# A nanobody against a Shewanella type III secretion system chaperone

Target, the Shewanella chaperone: MYNVKQIDMMFSELGALIDAESIIRFDDHHWKIVFVEGQVVDIIHTLDSHKLTLESAMSPRMPIKLEAFYTMLLEYNYCWRDTGGIRIAIHNDNIIQLFDLFTQDLNVNVLVDVLKRFVERLSVWRTILNEFY

Starting nanobody, numbered sequentially along the chain: QVQLVESGGGLVQAGGSLRLSCAASGSISRTLLAGWYRQAPGKQRELVATITSGGITIYADSVKGRFTISRDNAKNTVYLQMNSLKPEDTAVYYCRHIVLKRGRIVAYWGQGTQVTVSS

Predicted structure:
């Protein structure tokens, strides 16, 4: 399991391995990645739970067909066997994509793979959301 | 691989009815959203009707009350019942499934079926 120093070192290596415009360290527990394609991912380390939580807001305009979209998101979350653990929540009138990555056996290459999948999923959801306006 | 095959299109008089079918073949894990889209010549493809895995339906304003989307999960088939057809409903109609499969979300499209409504 990674301690704070090991996680911090992993983030220092990350910039050479991904297509990030910036990687911003806010403190020992919070990083923000801005990808060249415009996606923004916040990564929060919860030491007591031994996990990194990836978080991205979709920040939508309010879709006209919001009830149908929300119902689809709830159905998607139920299908956890097929989502790869990437889930969607509603918070403060925003739609938030979330993923938990446990630090046991974590390395920078695992983080790179997870980030790639997370960003790809986010892009798909944004495309789907745009069809509900 | 998933293939979507539309059927049921054709020529019909205004005020008539058609029923479109979209059968999905191949390995399909879970459909999150299935729907019908249409494209008239020189226009952008537009949503006609959508049905979620839970059965929630969405209709374009132009077809509300005239069209009904439904599905048969046992046959992996989605239907569009089109009543009170108008000449402006003339278009190629496309089926689309959005499928969740092994950590990916993939959109599959049918080849399209022509609907022509004569005045």
């Amino acid at each position: 399991m990674y301690n704070v120093k090991q996680i911090d070192m992993m983030f220092s290596e990350l910039g050479a391995l991904i297509d990030a415009e910036s990687i911003i360290r806010f403190d020992d527990h919070h990083w923000k990645i801005v990808f060249v394609e415009g996606q923004v991912v916040d990564i929060i380390h919860t030491l007591d739970s031994h996990k990194l939580t990836l978080e991205s807001a979709m920040s939508p305009r309010m879709p006209i067909k919001l009830e149908a979209f929300y119902t689809m998101l709830l159905e998607y979350n139920y299908c956890w066997r097929d989502t790869g653990g990437i889930r969607i929540a509603i918070h403060n009138d925003n739609i938030i994509q979330l993923f938990d990555l446990f630090t046991q056996d974590l390395n920078v290459n695992v983080l790179v793979d997870v980030l790639k999948r997370f960003v790809e999923r986010l892009s798909v959801w944004r495309t789907i959301l745009n069809e509900f306006y | 691989q998933v293939q979507l095959v539309e059927s049921g299109g054709g020529l019909v008089q205004a005020g008539g009815s058609l029923r479109l079918s979209c059968a999905a073949s191949g390995s399909i894990s879970r459909t999150l959203l299935a729907g019908w889209y249409r494209q008239a010549p020189g226009k952008q493809r537009e949503l006609v009707a959508t049905i979620t895995s839970g059965g929630i339906t969405i209709y374009a304003d132009s077809v509300k009350g005239r069209f009904t989307i439904s599905r048969d999960n046992a046959k992996n088939t989605v239907y569009l019942q089109m009543n009170s057809l108008k000449p402006e409903d003339t278009a190629v109609y496309y089926c689309r499934h959005i499928v969740l499969k092994r950590g990916r979300i993939v959109a599959y499209w049918g080849q399209g079926t022509q609907v022509t409504v004569s005045s």

Binding was never measured; every structure and outcome here was computed by a predictive model.

## CDR2 and the helix from A68 to E75

Round 1 introduced G54K/I56V into the binder's CDR2, where G54 grazed the target's E75 and I56 rested on its A68. The variant was level with the starting design by the score and was set aside. K54 lay against E75 and V56 still reached A68, but placing a positive charge beside the glutamate brought no evident gain.

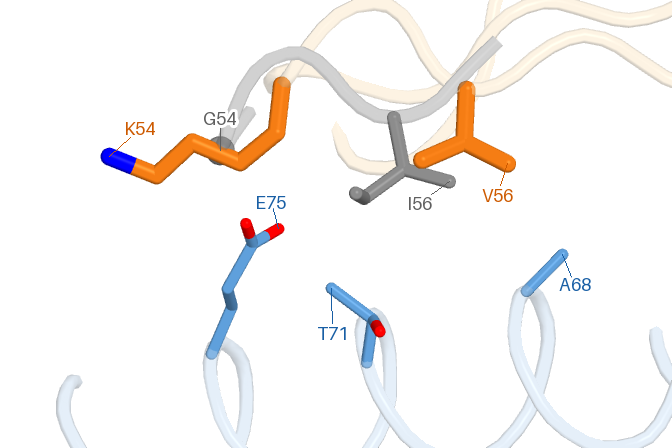
G54K/I56V near target A68, T71 and E75, with old side chains gray, new ones orange and target residues blue. Here and below, any dashes link polar atoms that lie close in one sampled model; the description keeps to bonds found in a majority of the models.

Round 2 paired G54K with a change at T52, which brushed the target's A68, giving T52D/G54K. It underperformed the starting design by a wide margin in silico, and the model could not place the binder reliably. Since K54 had been tolerated in round 1, the aspartate was the likelier cause, perhaps because a charge is costly to bury beside alanine.

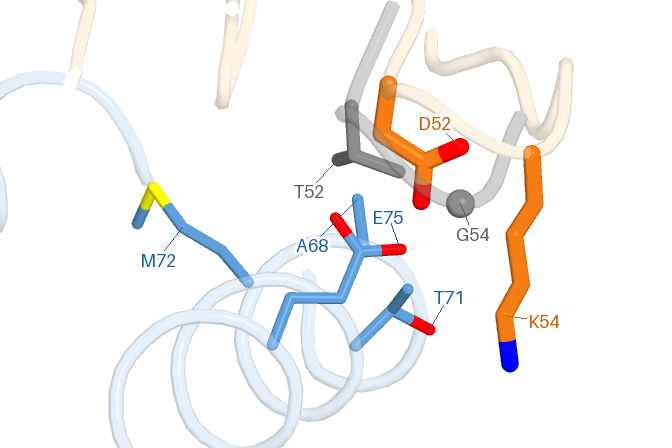
T52D/G54K near target A68, T71, M72 and E75.

## The loop around D82 and the edges of the site

Round 3 tested S53Y/G103H/R104W. S53 hydrogen-bonded to the target's E75. In CDR3, the backbone of G103 bonded to target R121 and the backbone of D82, while R104 skimmed R121. The variant was inferior by the score. H103 kept those bonds and added one to target G84, but Y53 held E75 through its backbone and W104 found no stable partner. Framework Y37 lost its bond to target E131, and binder I58 left K65 and F132, which may have outweighed the gain.

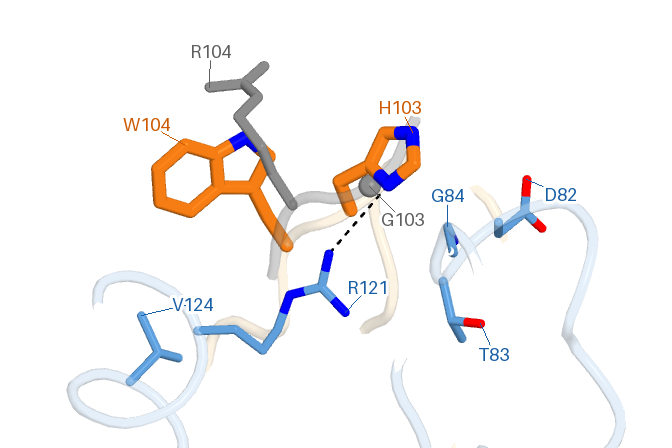
G103H/R104W near target D82, G84 and R121.

In round 4, R30H/A107I altered a CDR1 arginine lying on the target's C79 and a CDR3 alanine with no lasting contact. This design outperformed the starting one in silico and became the current lead. H30 stayed on C79 and hydrogen-bonded to target D82, while the longer I107 reached T127. Binder Y37, I56 and I105 also gained packing. Either change could have helped by extending the interface.

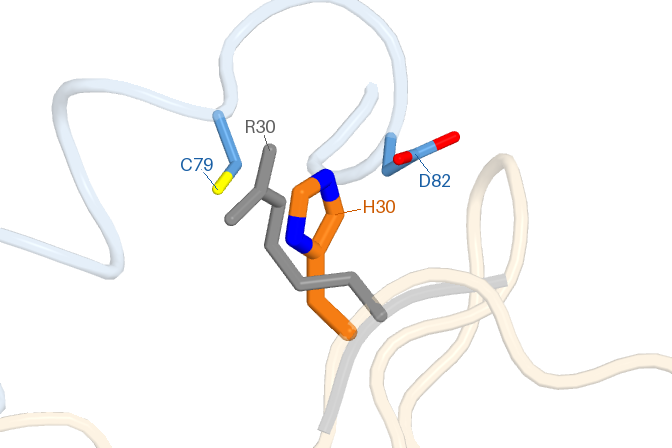
R30H near target C79 and D82.

Round 5 replaced two glycines through G54S/G103F. G54 now had no consistent partner, and G103 made its backbone bonds to target D82 and R121. Superior by the score, the variant took over as the current lead. S54 hydrogen-bonded to target T71, and F103 covered G84 while preserving the backbone bonds, although binder R104 lost a salt bridge to E120. Replacing glycines may also have steadied the loops, but the two contributions could not be separated.

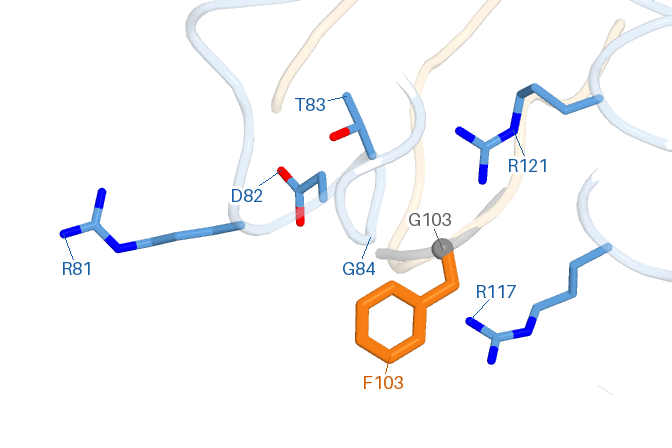
G103F near target D82, G84 and R121.

## The face spanning M72, E75 and E131

Round 6 brought L33F/R96P/L100I. In CDR1, L33 sat on the target's M72 and F132; in CDR3, R96 formed a salt bridge with E131, and L100 nestled among Y76, C79, D82 and T83. The variant underperformed the current lead in silico. F33 and I100 kept their partners, but P96 had none and the binder shifted. Its Y37 and T50 lost hydrogen bonds to E131, and L47 lost its packing there. Dismantling this cluster around the glutamate plausibly explained the decline.

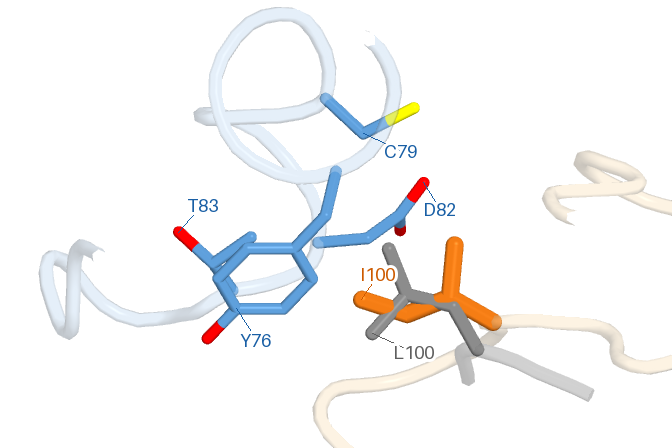
L100I near target Y76, C79, D82 and T83.

Round 7 revisited the leucine on target M72 and F132 with L33F/S53L/R104I. S53 only grazed E75, as R104 did D82 and R121. By the score, the result was inferior. F33 additionally reached target F69 and I128, L53 leaned on E75, and I104 stayed peripheral. Binder L47 and T50 again let go of E131, so the extra bulk may have displaced more useful contacts.

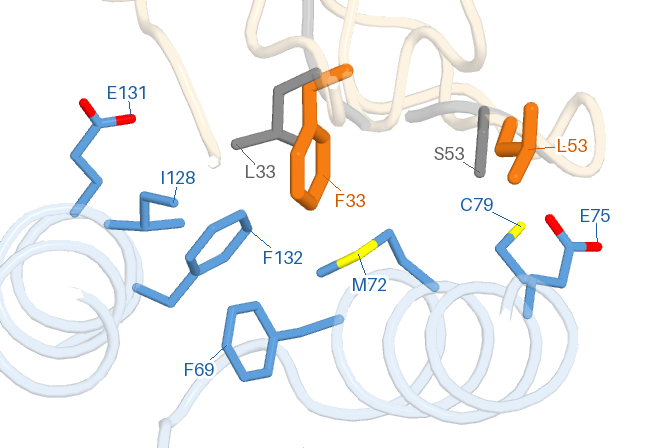
L33F/S53L near target F69, M72, E75, I128 and F132.

In round 8, L32F/S54V/F103N changed a CDR1 leucine on the target's Y76, the serine bonded to T71 and the ring over G84. It underperformed in silico. F32 spread across target M72, E75, Y76 and W125, and N103 added a bond to the G84 backbone. However, V54 had no hydroxyl to offer T71, binder T50 lost its E131 bond, and L33 left F132. The new contacts apparently did not compensate.

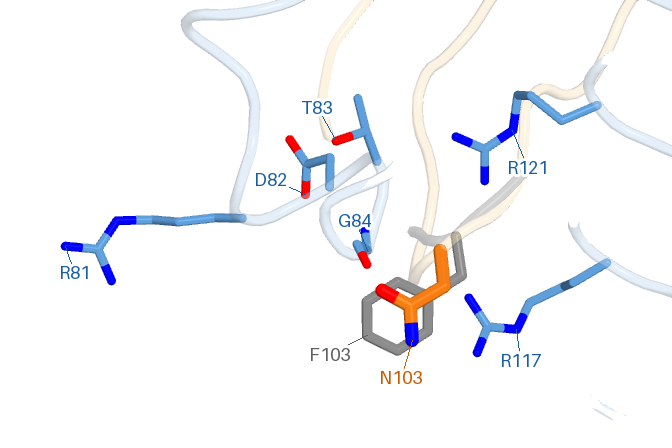
F103N near target D82, G84 and R121.

Round 9 tried H30F/I58V, with H30 lying on the target's C79 and I58, in CDR2, spanning K65, A68 and F132. The pair proved inferior to the current lead by the score. F30 retained C79, but the shorter V58 reached only K65. Binder T50 also lost its bond to E131, a possible cause, although neither change could be singled out.

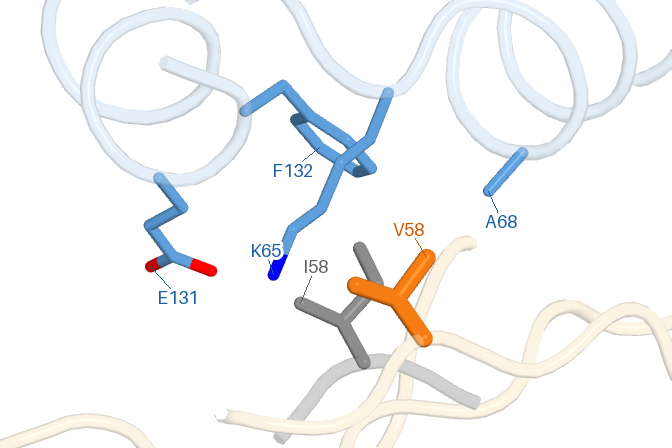
I58V near target K65, A68, E131 and F132.

Round 10, S29N/S53N, concerned serines in CDR1 and CDR2 that brushed the target's D82 and E75, respectively. The variant matched the current lead in silico without replacing it. N29 made no lasting contact, while N53 hydrogen-bonded to E75. Such a bond may add little if water can satisfy the same groups.

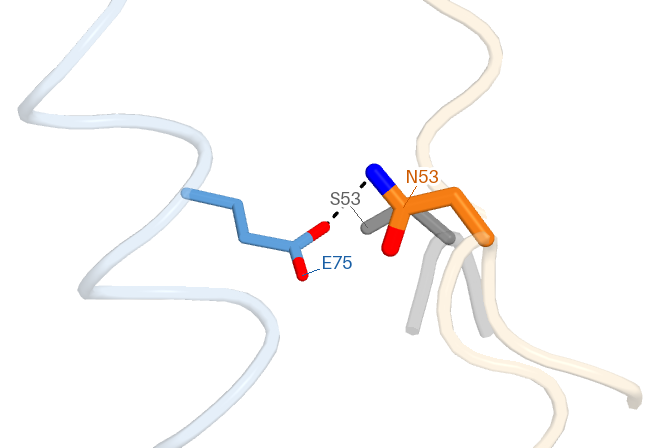
S53N near target E75.

Round 11 combined L33I/T50L/S54N. L33 lay on target M72 and F132, while the CDR2 residues T50 and S54 bonded to E131 and T71. The score rated this design inferior. I33 kept both partners, but L50 and N54 barely met the target, and binder Y37 and L47 no longer packed against E131. Leucine cannot replace a hydroxyl beside a carboxylate, so the lost hydrogen bonds offered a reasonable explanation.

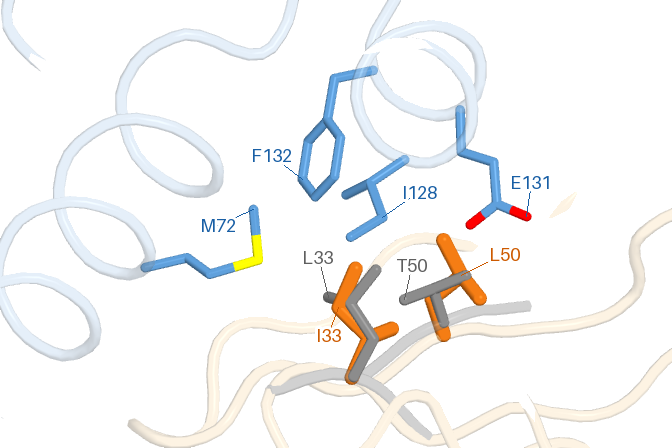
L33I/T50L near target M72, E131 and F132.

Round 12 made two conservative changes, I56L/I58V, where I56 covered the target's E67, A68 and T71 and I58 touched K65, A68 and F132. In silico, the variant underperformed. L56 preserved its contacts, V58 lost A68, and the bond from binder T50 to E131 disappeared again. Small differences in shape may have disturbed how CDR2 sat.

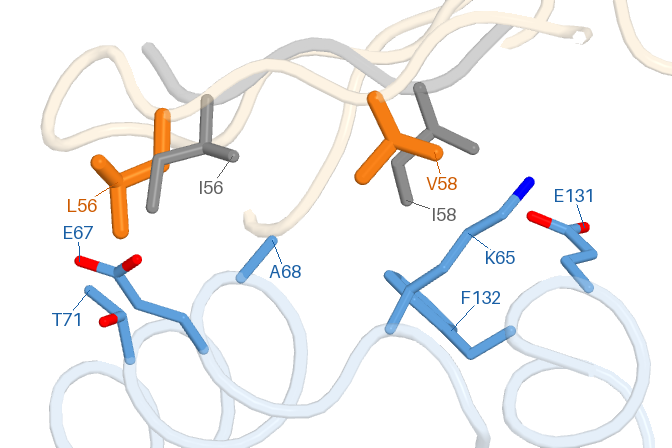
I56L/I58V near target K65, E67, A68, T71 and F132.

## CDR3 and its neighbouring loops

Round 13 applied S53P/L100Y/F103Y. S53 skimmed the target's E75, L100 touched Y76, C79, D82 and T83, and F103 covered G84 while bonding to D82 and R121. The outcome was a tie by the score, leaving the current lead in place. P53 stayed marginal, Y100 lost T83, and Y103 gained R81 but gave up the D82 backbone bond. Binder R104 recovered its salt bridge to E120 while CDR1 shed some packing, so gains and losses may have cancelled.

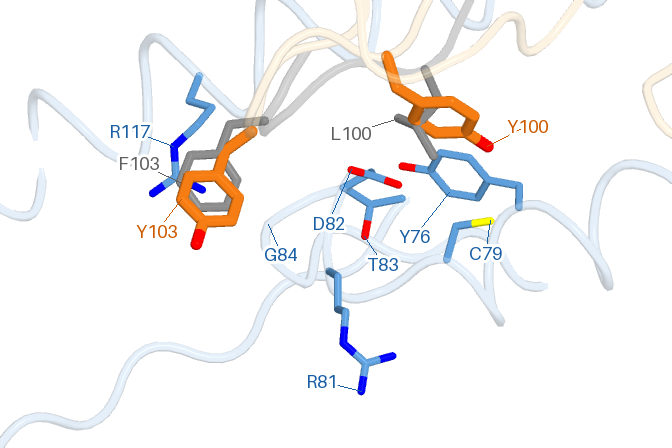
L100Y/F103Y near target Y76, C79, R81, D82 and G84.

Round 14 installed two aromatics, H30W/R102Y, in place of the histidine on target C79 and a CDR3 arginine that grazed R81 and D82. It underperformed the current lead in silico. W30 extended to target E75 and Y76, while Y102 remained peripheral. Binder L32 moved from Y76 to W125, suggesting that the tryptophan crowded its neighbour, though the contacts gave no clear cause.

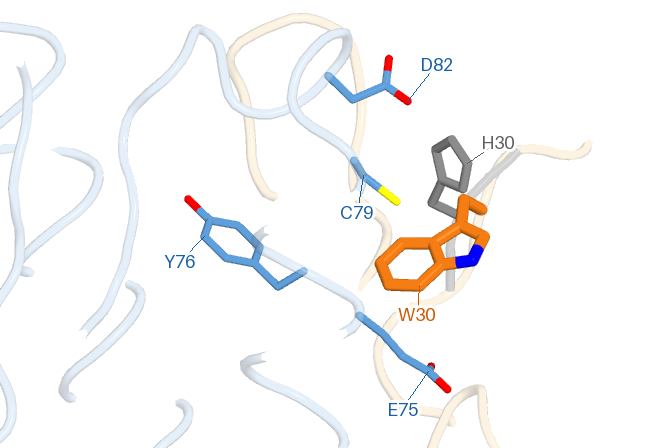
H30W near target E75, Y76 and C79.

In round 15 the changes were T52I/I98A/I105L. T52 brushed the target's A68 and F132; in CDR3, I98 rested on I128, and I105 lay along R121, V124, W125 and I128. The design was far superior by the score and became the current lead. I52 packed against A68, T71 and M72, while A98 and L105 kept their predecessors' partners. Binder L32 gained W125, and R102 and F103 engaged D82 more fully. Nonpolar filling at position 52 would fit the result with aspartate in round 2, but a smaller residue 98 or reshaped residue 105 may equally have let CDR3 settle.

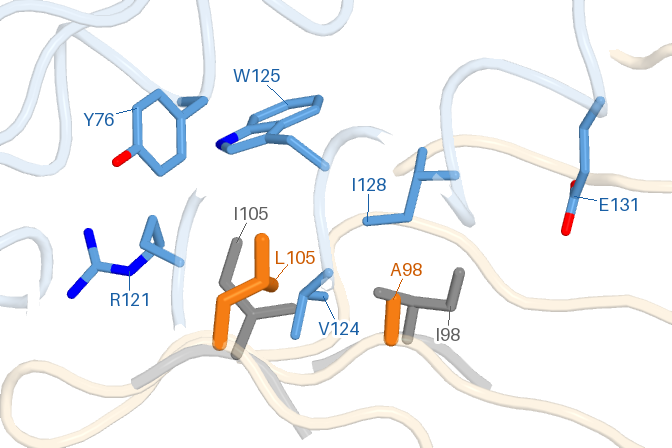
I98A/I105L near target R121, V124, W125 and I128.

Round 16 added polarity with L33H/F103Y. L33 now touched target M72 and I128, and F103 lay over D82 and G84. This variant underperformed the new lead in silico. Y103 retained all the phenylalanine's contacts, whereas H33 exchanged I128 for F132. With Y103 already tolerated in round 13, a polar ring among hydrophobic target residues was the more likely liability.

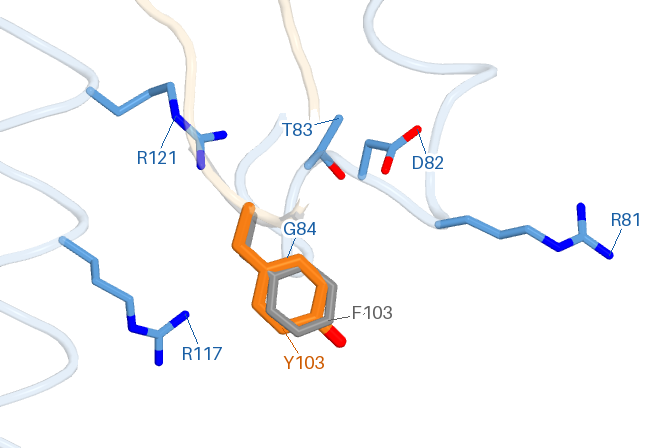
F103Y near target D82, G84 and R121.

## Around E131, F132 and D82

Round 17 examined T50S/R102K. T50 hydrogen-bonded to the target's E131, and the backbone of R102 to D82. The variant was on a par with the current lead by the score and was not kept. Both bonds survived, presumably because serine still supplies a hydroxyl and a backbone bond needs no particular side chain.

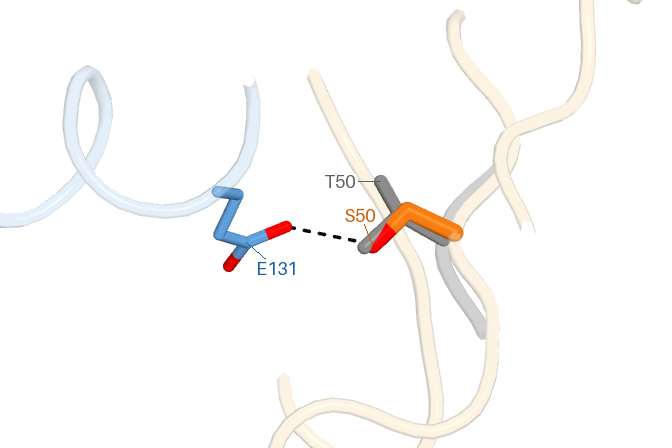
T50S near target E131.

Round 18 tested I58V/K101S, with I58 on target K65, A68 and F132, and K101 in CDR3 scarcely reaching D82. It performed comparably in silico, and the current lead stood. S101 stayed marginal and V58 touched only K65. Unlike in rounds 9 and 12, binder T50 kept its E131 bond, hinting that this bond mattered more than the length of residue 58.

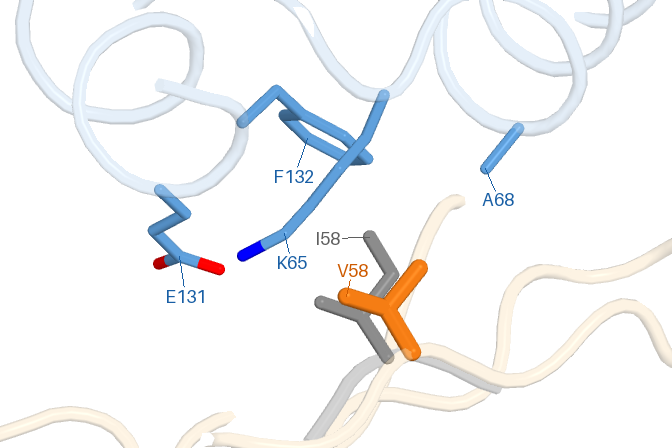
I58V near target K65, A68, E131 and F132.

## What the target wants from a binder

The best design came from round 15 and carried R30H/T52I/G54S/I98A/G103F/I105L/A107I. It was far superior to the start by the score, with a confidently predicted interface.

Its sequence: QVQLVESGGGLVQAGGSLRLSCAASGSISHTLLAGWYRQAPGKQRELVATIISSGITIYADSVKGRFTISRDNAKNTVYLQMNSLKPEDTAVYYCRHAVLKRFRLVIYWGQGTQVTVSS

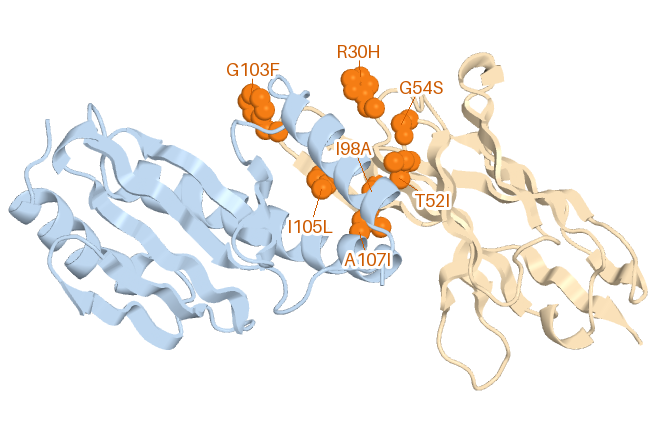
The whole final complex, with the target pale blue, the binder pale orange and changed side chains as orange spheres.

The predictions favored surrounding the target's E131 with binder R96 for a salt bridge, Y37 and a threonine or serine at 50 for hydrogen bonds, and L47 for packing. Every variant that lost a hydrogen bond to this glutamate underperformed.

On the helices, they favored aliphatic side chains: binder I52, I56 and I58 around target A68, L32 and L33 around M72, and A98, L105 and I107 along the stretch from R121 to I128. Small polar residues at binder positions 53 and 54 suited target E75 and T71. At the target's D82 loop, the favored arrangement was L100, backbone bonds from residues 102 and 103, and a phenylalanine covering G84.

The predictions argued against a negative charge at binder position 52, loss of R96 or the hydroxyl at 50, and aromatic rings at 32 or 33. Larger rings at 30 also appeared only in inferior designs, even when they touched more of the target. Because changes always came in groups, these preferences remained inferences.